User: The target is a GST C-terminal domain-containing protein from Ktedonobacterales, and the binder is a nanobody.

Target sequence: MDFEQGYRLTRQAWIDGVKAFHPTPKEAYILPWEKMSSWEQEAVKALYQHVRNIILPGLKEDIRISPEHGGYLVCSIWNVLMFQLLRDPKPSYVKHFNELDEWQQKTDIKMFEAIEATVLQEISLQR

Starting nanobody: QVQLQESGGGLVQPGGSLRLSCAASGTLSDVSALGWYRQAPGKERELVASIITEELPKYAESVEGRFTISRDNVKNTLYLQMNSLKPEDTAMYYCRDLRYGSWGQGTQVTVSS

A model of the two together, with the target as the first chain:
């Protein structure tokens, strides 16, 4: 699997979610991949890889996480990554899923669904 | 849940081309993994191509370089362009969402001289 496609799809799902769900989206929220800082790119890469590795065994056995629980997973992994990459992240960077605004909850779910789609594509064609 | 209906099959000579279409009855999610499957007589169904967005296609080794999958989210349609067809491509072809799987009736492709 070329993970580059997965990273970019995950970022695009964030961009698409912000555009679809945020009431007043700002350009800074939706910078394209090439305009992101290196630590933000590394965070997206790590997010993709961790979520993929967590769900892959279950998907091979036809066991799937609900979209809502997928949103929790994305949010939880992102929070871990913020502590790893920023040391002392701002409280706004590490909110629990239930503390997020609705647009962000929906966007985290969309990112999970994008990652899940790549894993389904991977395992279905390897057969 | 979206229903998908196949069309565009037919009889074609070896080396020929066909374009299959798959019309969706509802809105396709931009993160859906969609695919074309085929089933030859006496064989199991196999996935031959899949696509997630308009830009992330993947192919089975047996058809790579000859088949092209695409999707048009404005028309809610999935396509399979099949070039350089061989007798072993003869099968019933089906389109389906990889997550949510009911099978349609399919469209027959027959490659014969």
């Amino acid at each position: 699997m070329d993970f580059e496609q997965g990273y970019r799809l995950t970022r695009q799902a964030w961009i698409d979610g912000v555009k679809a769900f945020h009431p007043t989206p700002k350009e800074a929220y939706i910078l394209p991949w090439e305009k992101m800082s290196s630590w933000e790119q590394e965070a997206v890469k790590a997010l993709y890889q961790h979520v993929r590795n967590i769900i892959l065994p279950g998907l091979k056995e036809d066991i799937r996480i609900s979209p809502e629980h997928g949103g929790y997973l994305v949010c939880s992994i992102w929070n871990v990554l913020m502590f790893q990459l920023l040391r002392d992240p701002k409280p706004s960077y590490v909110k629990h899923f239930n503390e997020l605004d609705e647009w962000q909850q929906k966007t985290d779910i969309k990112m999970f669904e994008a990652i899940e789609a790549t894993v389904l594509q991977e395992i279905s064609l390897q057969r | 849940q979206v229903q998908l209906q196949e069309s565009g099959g037919g009889l074609v000579q070896p080396g020929g081309s066909l374009r299959l279409s798959c019309a969706a009855s509802g809105t396709l999610s931009d993160v859906s993994a969609l695919g074309w499957y085929r089933q030859a007589p006496g064989k199991e169904r196999e996935l031959v191509a899949s696509i997630i967005t308009e830009e992330l296609p993947k192919y089975a080794e047996s058809v790579e370089g000859r088949f092209t999958i695409s999707r048009d989210n404005v028309k809610n349609t999935l396509y399979l362009q099949m070039n350089s067809l061989k007798p072993e491509d003869t099968a019933m072809y089906y389109c389906r969402d990889l997550r949510y799987g009911s099978w349609g009736q399919g469209t027959q492709v027959t490659v014969s001289s």

What is the site like?

Reply: It is mostly helical, with nonpolar target residues such as Leu9, Ala117, Leu120 and Leu125 among polar ones such as Gln5, Lys110, Glu113 and Gln121. A target loop adds Arg64. All structures and outcomes here are computed predictions, and none has been confirmed by experiment.

Numbering runs sequentially along each chain and follows no antibody scheme. Each step mutates the template, meaning the best design so far.

User: The first step changes the binder's Tyr59 to Trp and Arg99 to Val. What happens?

Reply: Tyr59, in CDR2, only grazes the target's Leu125. Arg99, in CDR3, lies against target Arg64, Ala117 and Leu120, forms a salt bridge with Glu116, and makes backbone-mediated hydrogen bonds with Arg64 and Glu113. Predicted binding is greatly reduced, and the variant has no reliable pose. Valine lacks arginine's reach and charge, which may matter, though the tryptophan could also contribute.

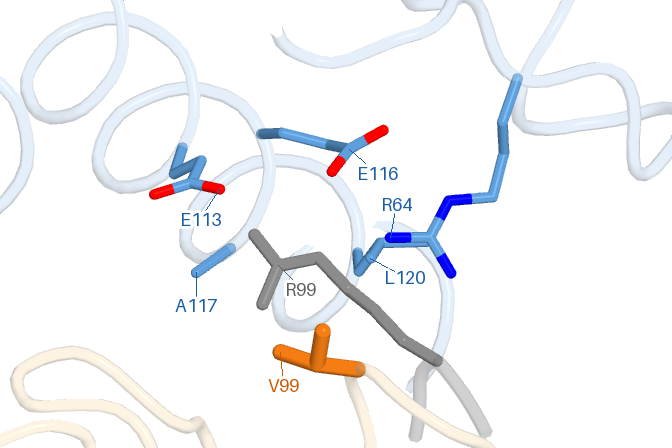
Arg99 to Val, with the old side chain gray, the new one orange, and target Arg64, Glu113, Glu116, Ala117 and Leu120 blue. These views use one predicted model apiece and draw its polar contacts as dashes; only those that persist from model to model count as bonds in the text.

User: What about Ile51 to Thr with Gly101 to Lys?

Reply: Ile51 in CDR2 brushes target Gln121, while Gly101 in CDR3 has no lasting contact. Predicted binding is improved, and both mutations enter the template. Thr51 remains peripheral, but Lys101 reaches the target's Asp62 and forms a salt bridge. That charge pair plausibly helps, even though binder Arg99 loses its bonds to Glu113 and Glu116. Neither mutation is tested alone.

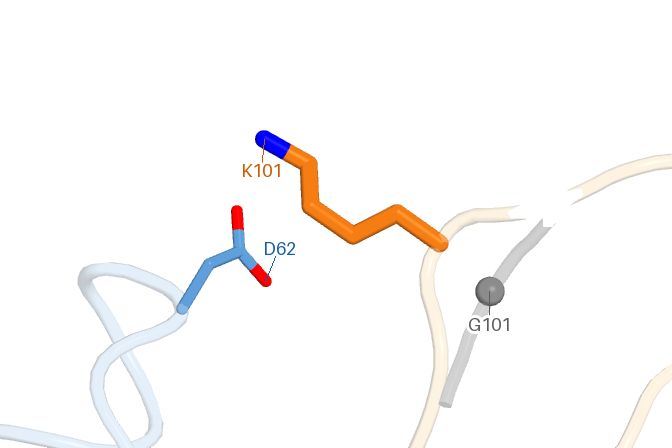
Gly101 to Lys near target Asp62, with the old binder laid onto the new pose.

User: How do Leu98 to Ile and Arg99 to Glu fare?

Reply: Both CDR3 residues rest on target Leu120, and Arg99 also meets the similarly charged Arg64. The pair is strongly disfavored by the calculation, which cannot place the binder with confidence. An acid might seem a good partner for Arg64, but the target's Glu113 and Glu116 are also nearby and could repel it.

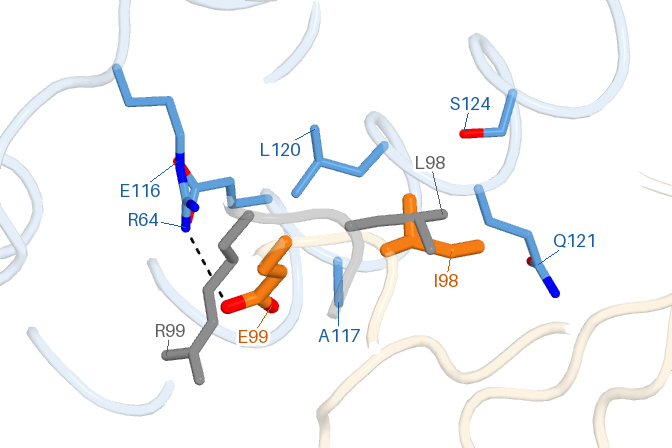
Arg99 to Glu and Leu98 to Ile, with target Arg64, Glu116, Leu120 and Ser124.

User: And Ser50 to Thr with Ile52 to Phe?

Reply: In CDR2, Ser50 hydrogen-bonds to target Gln121, and Ile52 nestles among Leu9, Ala117, Thr118 and Gln121. The predicted effect is strongly negative, with no dependable structure to inspect. Both replacements add bulk where the binder already lies close to the helix, so crowding is a reasonable guess.

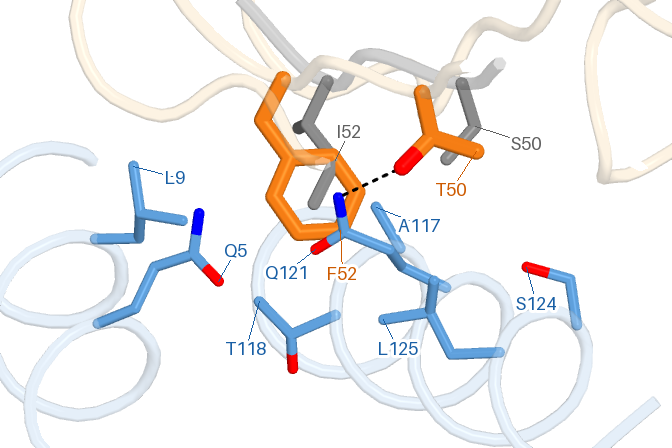
Ile52 to Phe and Ser50 to Thr, with target Leu9, Ala117, Thr118 and Gln121.

User: What follows from Lys58 to Leu and Lys101 to Asn?

Reply: Lys58 in CDR2 hydrogen-bonds to target Gln5 and lies along Gln121 and Leu125, while Lys101 pairs with Asp62. Predicted binding is sharply reduced, and the pose becomes uncertain. Leucine cannot make the side-chain hydrogen bond and asparagine cannot make the salt bridge, so either loss could be responsible.

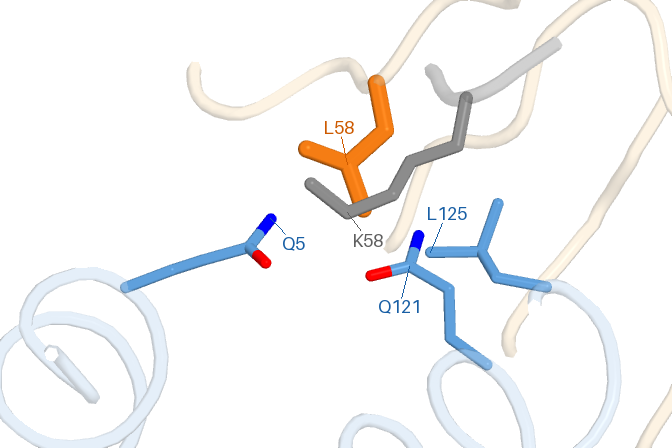
Lys58 to Leu, with target Gln5, Gln121 and Leu125.

User: Suppose the step is Leu56 to Arg and Tyr100 to His.

Reply: Leu56 in CDR2 covers target Gln5 and Leu9, and its backbone hydrogen-bonds to Gln121. Tyr100 in CDR3 just skims Arg64. The calculation strongly disfavors this variant. Arg56 stays against Gln5 and bonds to it through the backbone, but loses Leu9 and Gln121 and approaches the target's Arg8. His100 makes no steady contact. Lost hydrophobic packing and charge repulsion may outweigh the contacts gained by binder Ser50, Leu98 and Arg99.

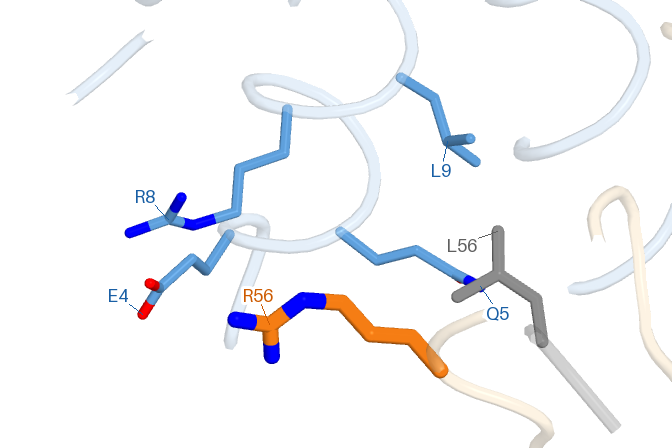
Leu56 to Arg, with target Glu4, Gln5, Arg8 and Leu9.

User: What does Ile52 to Lys do alongside Tyr100 to Phe?

Reply: Ile52 occupies the patch around target Leu9 and Ala117, whereas Tyr100 hardly reaches Arg64. Predicted binding is much reduced, and no trustworthy pose emerges. Burying a charge on that largely nonpolar patch seems a likelier cost than removing a peripheral hydroxyl.

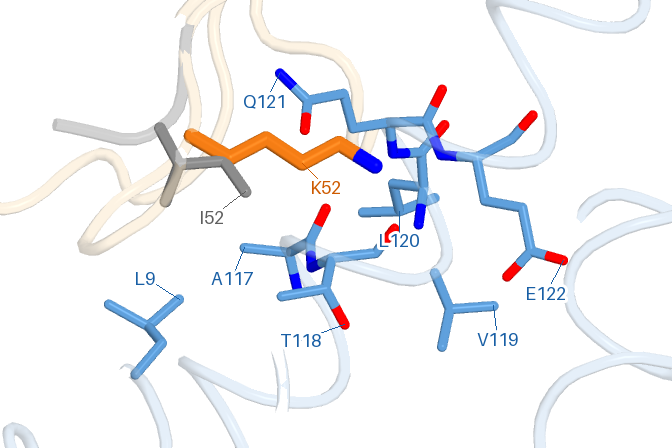
Ile52 to Lys, laid onto the earlier design's pose, with target Leu9, Ala117, Thr118 and Gln121.

User: How about Val31 to Arg and Ser50 to Gln?

Reply: Val31 in CDR1 touches target Glu113 and Ala114, and Ser50 bonds to Gln121. The predicted effect is heavily negative, leaving the binder's placement unresolved. Arginine could in principle pair with Glu113, but the target's Lys110 is close too, and glutamine may be too long to reproduce serine's bond.

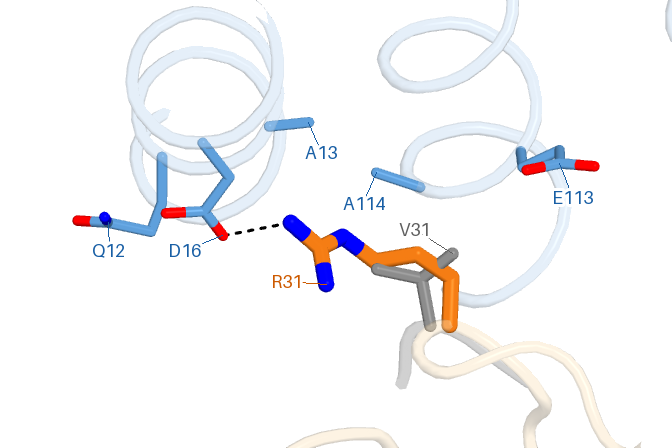
Val31 to Arg, with target Gln12, Ala13, Asp16, Glu113 and Ala114.

User: What comes of Ile52 to Leu and Arg99 to Leu?

Reply: Ile52 contacts target Leu9, Ala117, Thr118 and Gln121, and Arg99 leans on Arg64 and Leu120. Predicted binding is greatly reduced, without a credible pose. Being hydrophobic may not be enough at position 52, where branching could matter, but the loss of Arg99 might equally explain the result.

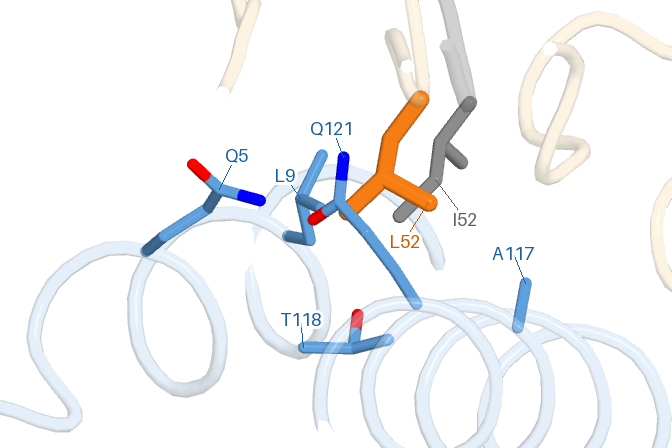
Ile52 to Leu, with target Gln5, Leu9, Ala117, Thr118 and Gln121.

User: And Ser50 to Gln combined with Ile52 to Ser?

Reply: Both existing residues meet target Gln121, Ser50 by a hydrogen bond and Ile52 by packing. This combination is strongly disfavored by the calculation, and its contacts cannot be read reliably. A small polar serine would probably leave isoleucine's patch uncovered, while glutamine may crowd the space beside it.

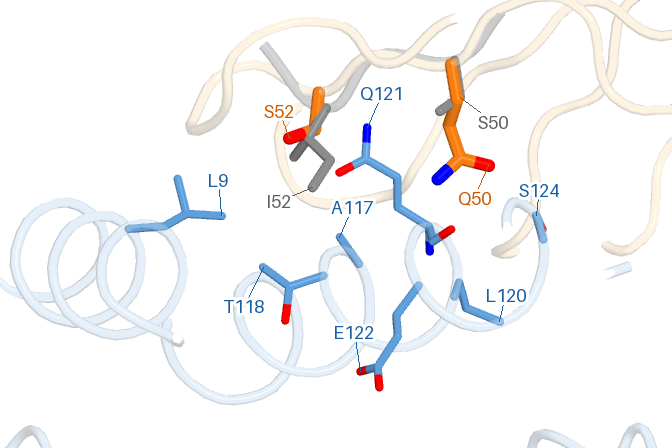
Ile52 to Ser and Ser50 to Gln, laid onto the earlier design's pose, with target Leu9, Ala117, Thr118 and Gln121.

User: In CDR1, what about Asp30 to Glu and Ala33 to Trp?

Reply: Asp30 forms a salt bridge with target Lys110, close to the like charge of Asp16. Ala33 sits against Ala117. The predicted effect is strongly negative, with no convincing arrangement of the complex. Glutamate preserves the charge, so suspicion falls mainly on fitting an indole ring where a methyl group sits.

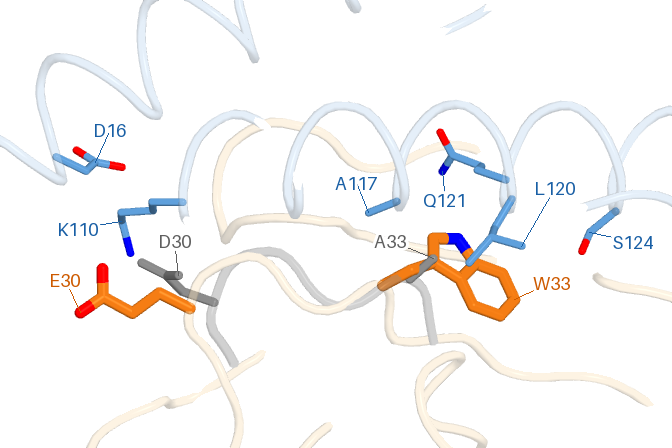
Ala33 to Trp and Asp30 to Glu, with target Asp16, Lys110, Ala117, Leu120 and Gln121.

User: How does the template respond to Ser32 to Asn and Lys58 to Ile?

Reply: Ser32 in CDR1 has only a glancing contact with target Ala117, while Lys58 engages Gln5, Gln121 and Leu125. Predicted binding is sharply reduced, and the pose is unreliable. As with leucine at position 58, a branched nonpolar residue may be a poor substitute for a long chain with a polar tip, although Asn32 could share the blame.

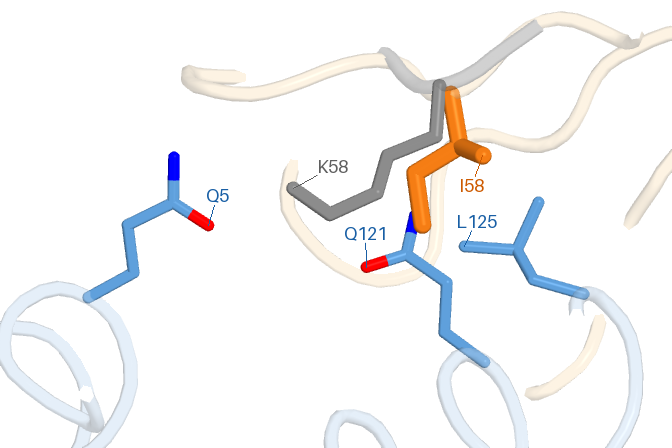
Lys58 to Ile, laid onto the earlier design's pose, with target Gln5, Gln121 and Leu125.

User: What happens with Val31 to Tyr and Ala33 to Ile?

Reply: Val31 rests on target Glu113 and Ala114, and Ala33 on Ala117. The pair is favored by the calculation and joins the template. Tyr31 keeps valine's contacts, extends to Leu9, Ala13 and Lys110, and hydrogen-bonds to Asp16 and the backbone of Ala13. Ile33 adds Leu120 and Gln121. Elsewhere, binder Arg99 regains its bonds to Glu113 and Glu116, while it and Leu98 lose their packing against Leu120. Tyrosine plausibly suits this mixed surface because its ring covers nonpolar atoms and its hydroxyl finds polar partners, but this step cannot apportion the credit.

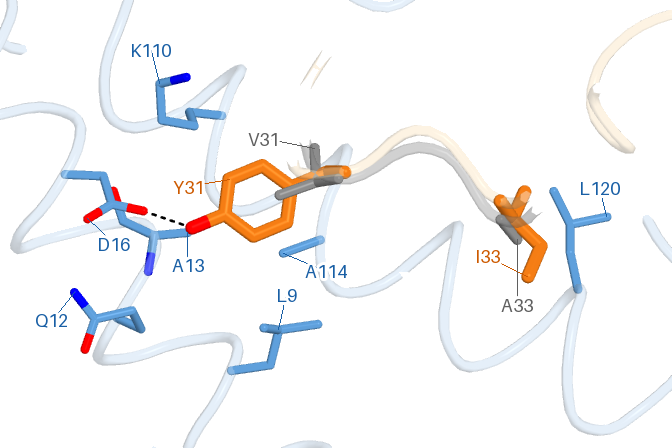
Val31 to Tyr and Ala33 to Ile, with target Leu9, Ala13, Asp16, Lys110, Ala114 and Leu120.

User: What about Thr51 to Gln and Leu98 to Asn?

Reply: In this template, Thr51 only brushes target Gln121, and Leu98 scarcely meets Ser124. Predicted binding is greatly reduced, and the binder has no well-defined placement. Such light contacts do not explain the result, though an effect on loop shape is possible.

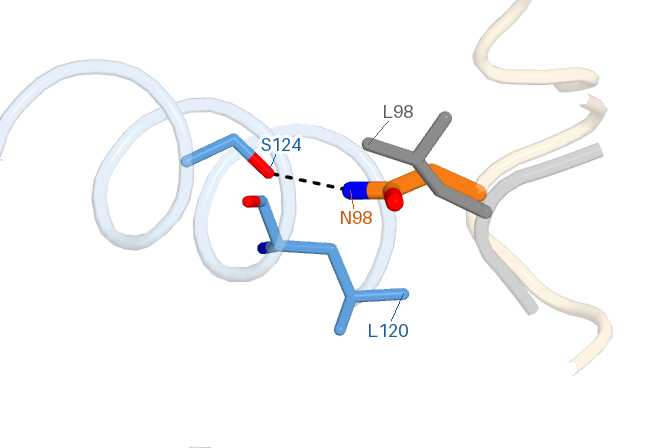
Leu98 to Asn, with target Leu120 and Ser124.

User: And Ile33 to Val with Ser50 to Leu?

Reply: Ile33 spans target Ala117, Leu120 and Gln121, and Ser50 hydrogen-bonds to that same glutamine. The predicted effect is strongly negative. Val33 no longer reaches Gln121, and Leu50 presses against Gln121 and Leu125 without the hydrogen bond. Binder Leu56 loses Leu9 and its backbone bond to Gln121, and framework Leu47 loses target Ser124. Extra bulk at position 50 may disturb the seating of CDR2, which would fit the threonine and glutamine variants too.

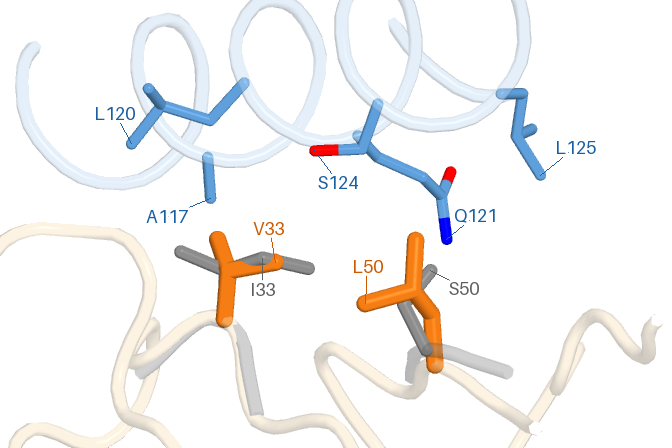
Ile33 to Val and Ser50 to Leu, with target Ala117, Leu120, Gln121, Ser124 and Leu125.

User: How do Ile33 to Ala and Leu56 to Phe compare with the template?

Reply: Ile33 contacts target Ala117, Leu120 and Gln121, while Leu56 covers Gln5 and Leu9 and bonds to Gln121 through its backbone. Predicted binding is essentially unchanged, so the template stays. Phe56 reproduces leucine's contacts, and Ala33 keeps only Ala117. Binder Leu98 and Arg99 return to Leu120 as Arg99 gives up its bonds to Glu113 and Glu116, so gains and losses may cancel.

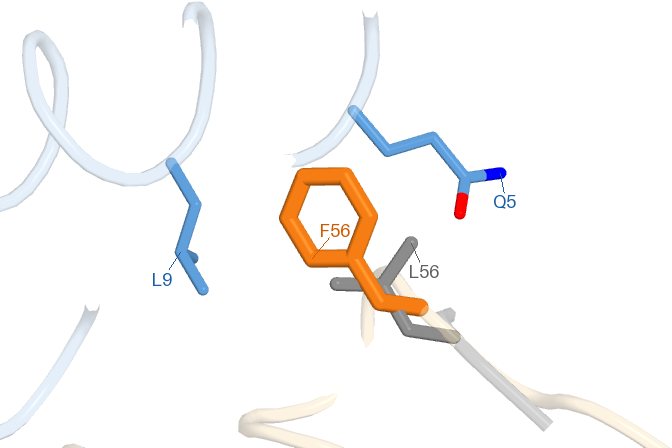
Leu56 to Phe, with target Gln5 and Leu9.

User: What if Ile33 to Ala comes with Pro57 to Thr?

Reply: Ile33 again starts against target Ala117, Leu120 and Gln121, and Pro57 in CDR2 grazes Gln121. Predicted binding is improved, making this the template. Thr57 stays marginal, Ala33 touches Ala117, and binder Leu98 and Arg99 recover Leu120. Tyr31's packing and Arg99's hydrogen bond with target Glu113 are lost, as is Ile52's contact with Leu9. These contacts do not readily explain the gain. Comparison with the previous step hints that replacing proline relaxes the backbone, although that variant also differs at position 56.

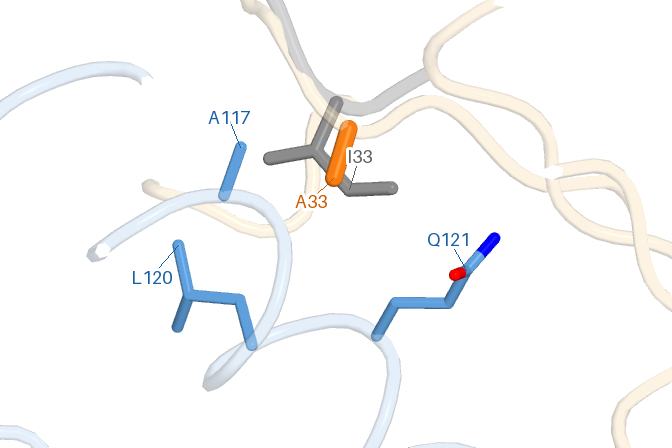
Ile33 to Ala, with target Ala117, Leu120 and Gln121.

User: What do Tyr31 to Asp and Leu98 to Tyr do?

Reply: Tyr31 lies among target Leu9, Ala13, Lys110 and Ala114 and hydrogen-bonds to Asp16. Leu98 rests on Leu120. The calculation strongly disfavors the pair. Asp31 retains only Ala114, binder Asp30 loses its salt bridge to Lys110, and Lys58 loses Gln121. Tyr98 adds contact with Gln121 and a hydrogen bond to Ser124. A likely cost is trading the broad ring at position 31 for a short acid near the target's Asp16 and Glu113, though Tyr98 may also shift the fit.

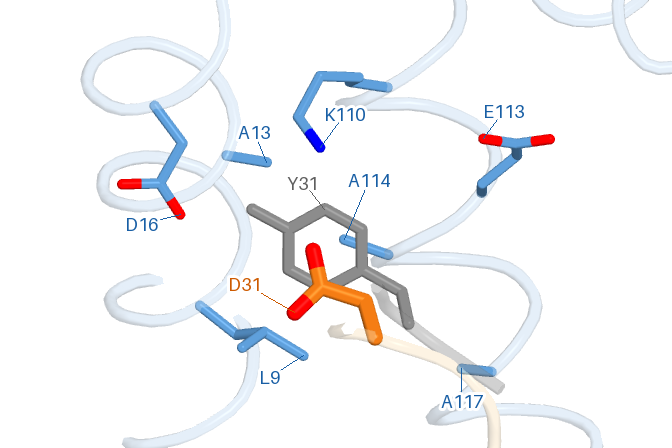
Tyr31 to Asp, with target Leu9, Ala13, Asp16, Lys110, Glu113 and Ala114.

User: And Asp30 to Glu with Glu55 to Gln?

Reply: Asp30 pairs with target Lys110, and Glu55 in CDR2 just skims Gln5. The predicted effect is about neutral, and the template is kept. Glu30 preserves the salt bridge but comes near the target's Asp16, Gln55 settles against Gln5, and Tyr31 regains Glu113. Added packing may offset some repulsion. This tolerance of glutamate also supports Trp33 as the problem in the earlier pairing.

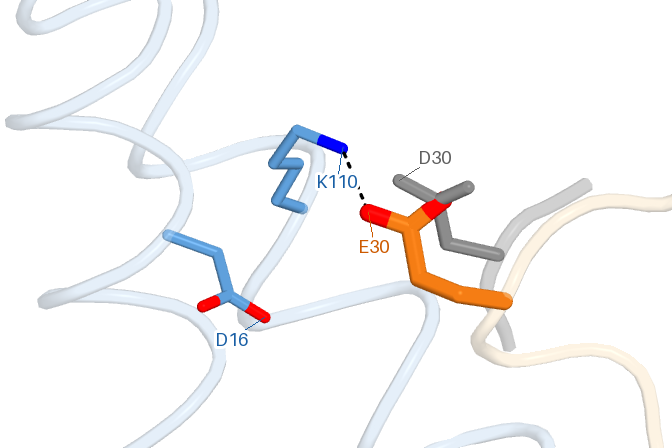
Asp30 to Glu, with target Asp16 and Lys110.

User: Which design is best overall?

Reply: It is the template carrying Val31 to Tyr, Ile51 to Thr, Pro57 to Thr and Gly101 to Lys, with position 33 back at alanine. Its predicted binding is greatly improved over the start, and its interface is modelled with confidence.

Final nanobody: QVQLQESGGGLVQPGGSLRLSCAASGTLSDYSALGWYRQAPGKERELVASTITEELTKYAESVEGRFTISRDNVKNTLYLQMNSLKPEDTAMYYCRDLRYKSWGQGTQVTVSS

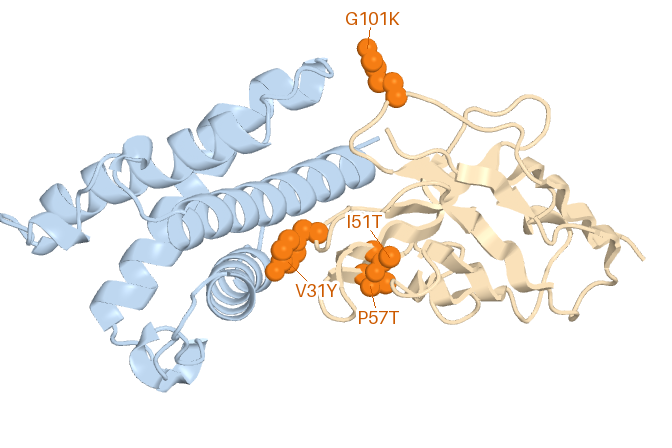
The whole final complex, with the target pale blue, the binder pale orange, and side chains that differ from the start as orange spheres.

User: What does this target want from a binder?

Reply: The predictions favor a close fit around the target's Gln121. On the binder, that means a small hydrogen-bonding Ser50, a nonpolar Ile52, a hydrophobic leucine or phenylalanine at 56 and a long Lys58, with framework Leu47 covering target Ser124 and Leu125. Threonine is accommodated at 51 and 57.

In CDR1, they favor an acid at 30 facing target Lys110, a tyrosine at 31 reaching from Ala114 to Leu9 and Asp16, and alanine at 33, where isoleucine also fits. In CDR3, they favor Leu98 and Arg99 against target Leu120, and a positive Lys101 beside Asp62.

The calculation disfavors variants with more bulk at 50, tryptophan at 33, a charge at 31 or 56, a branched nonpolar residue at 58, or any of the tested replacements for Ile52, Leu98 and Arg99. Because the mutations come in pairs, each of these single-position preferences remains an inference.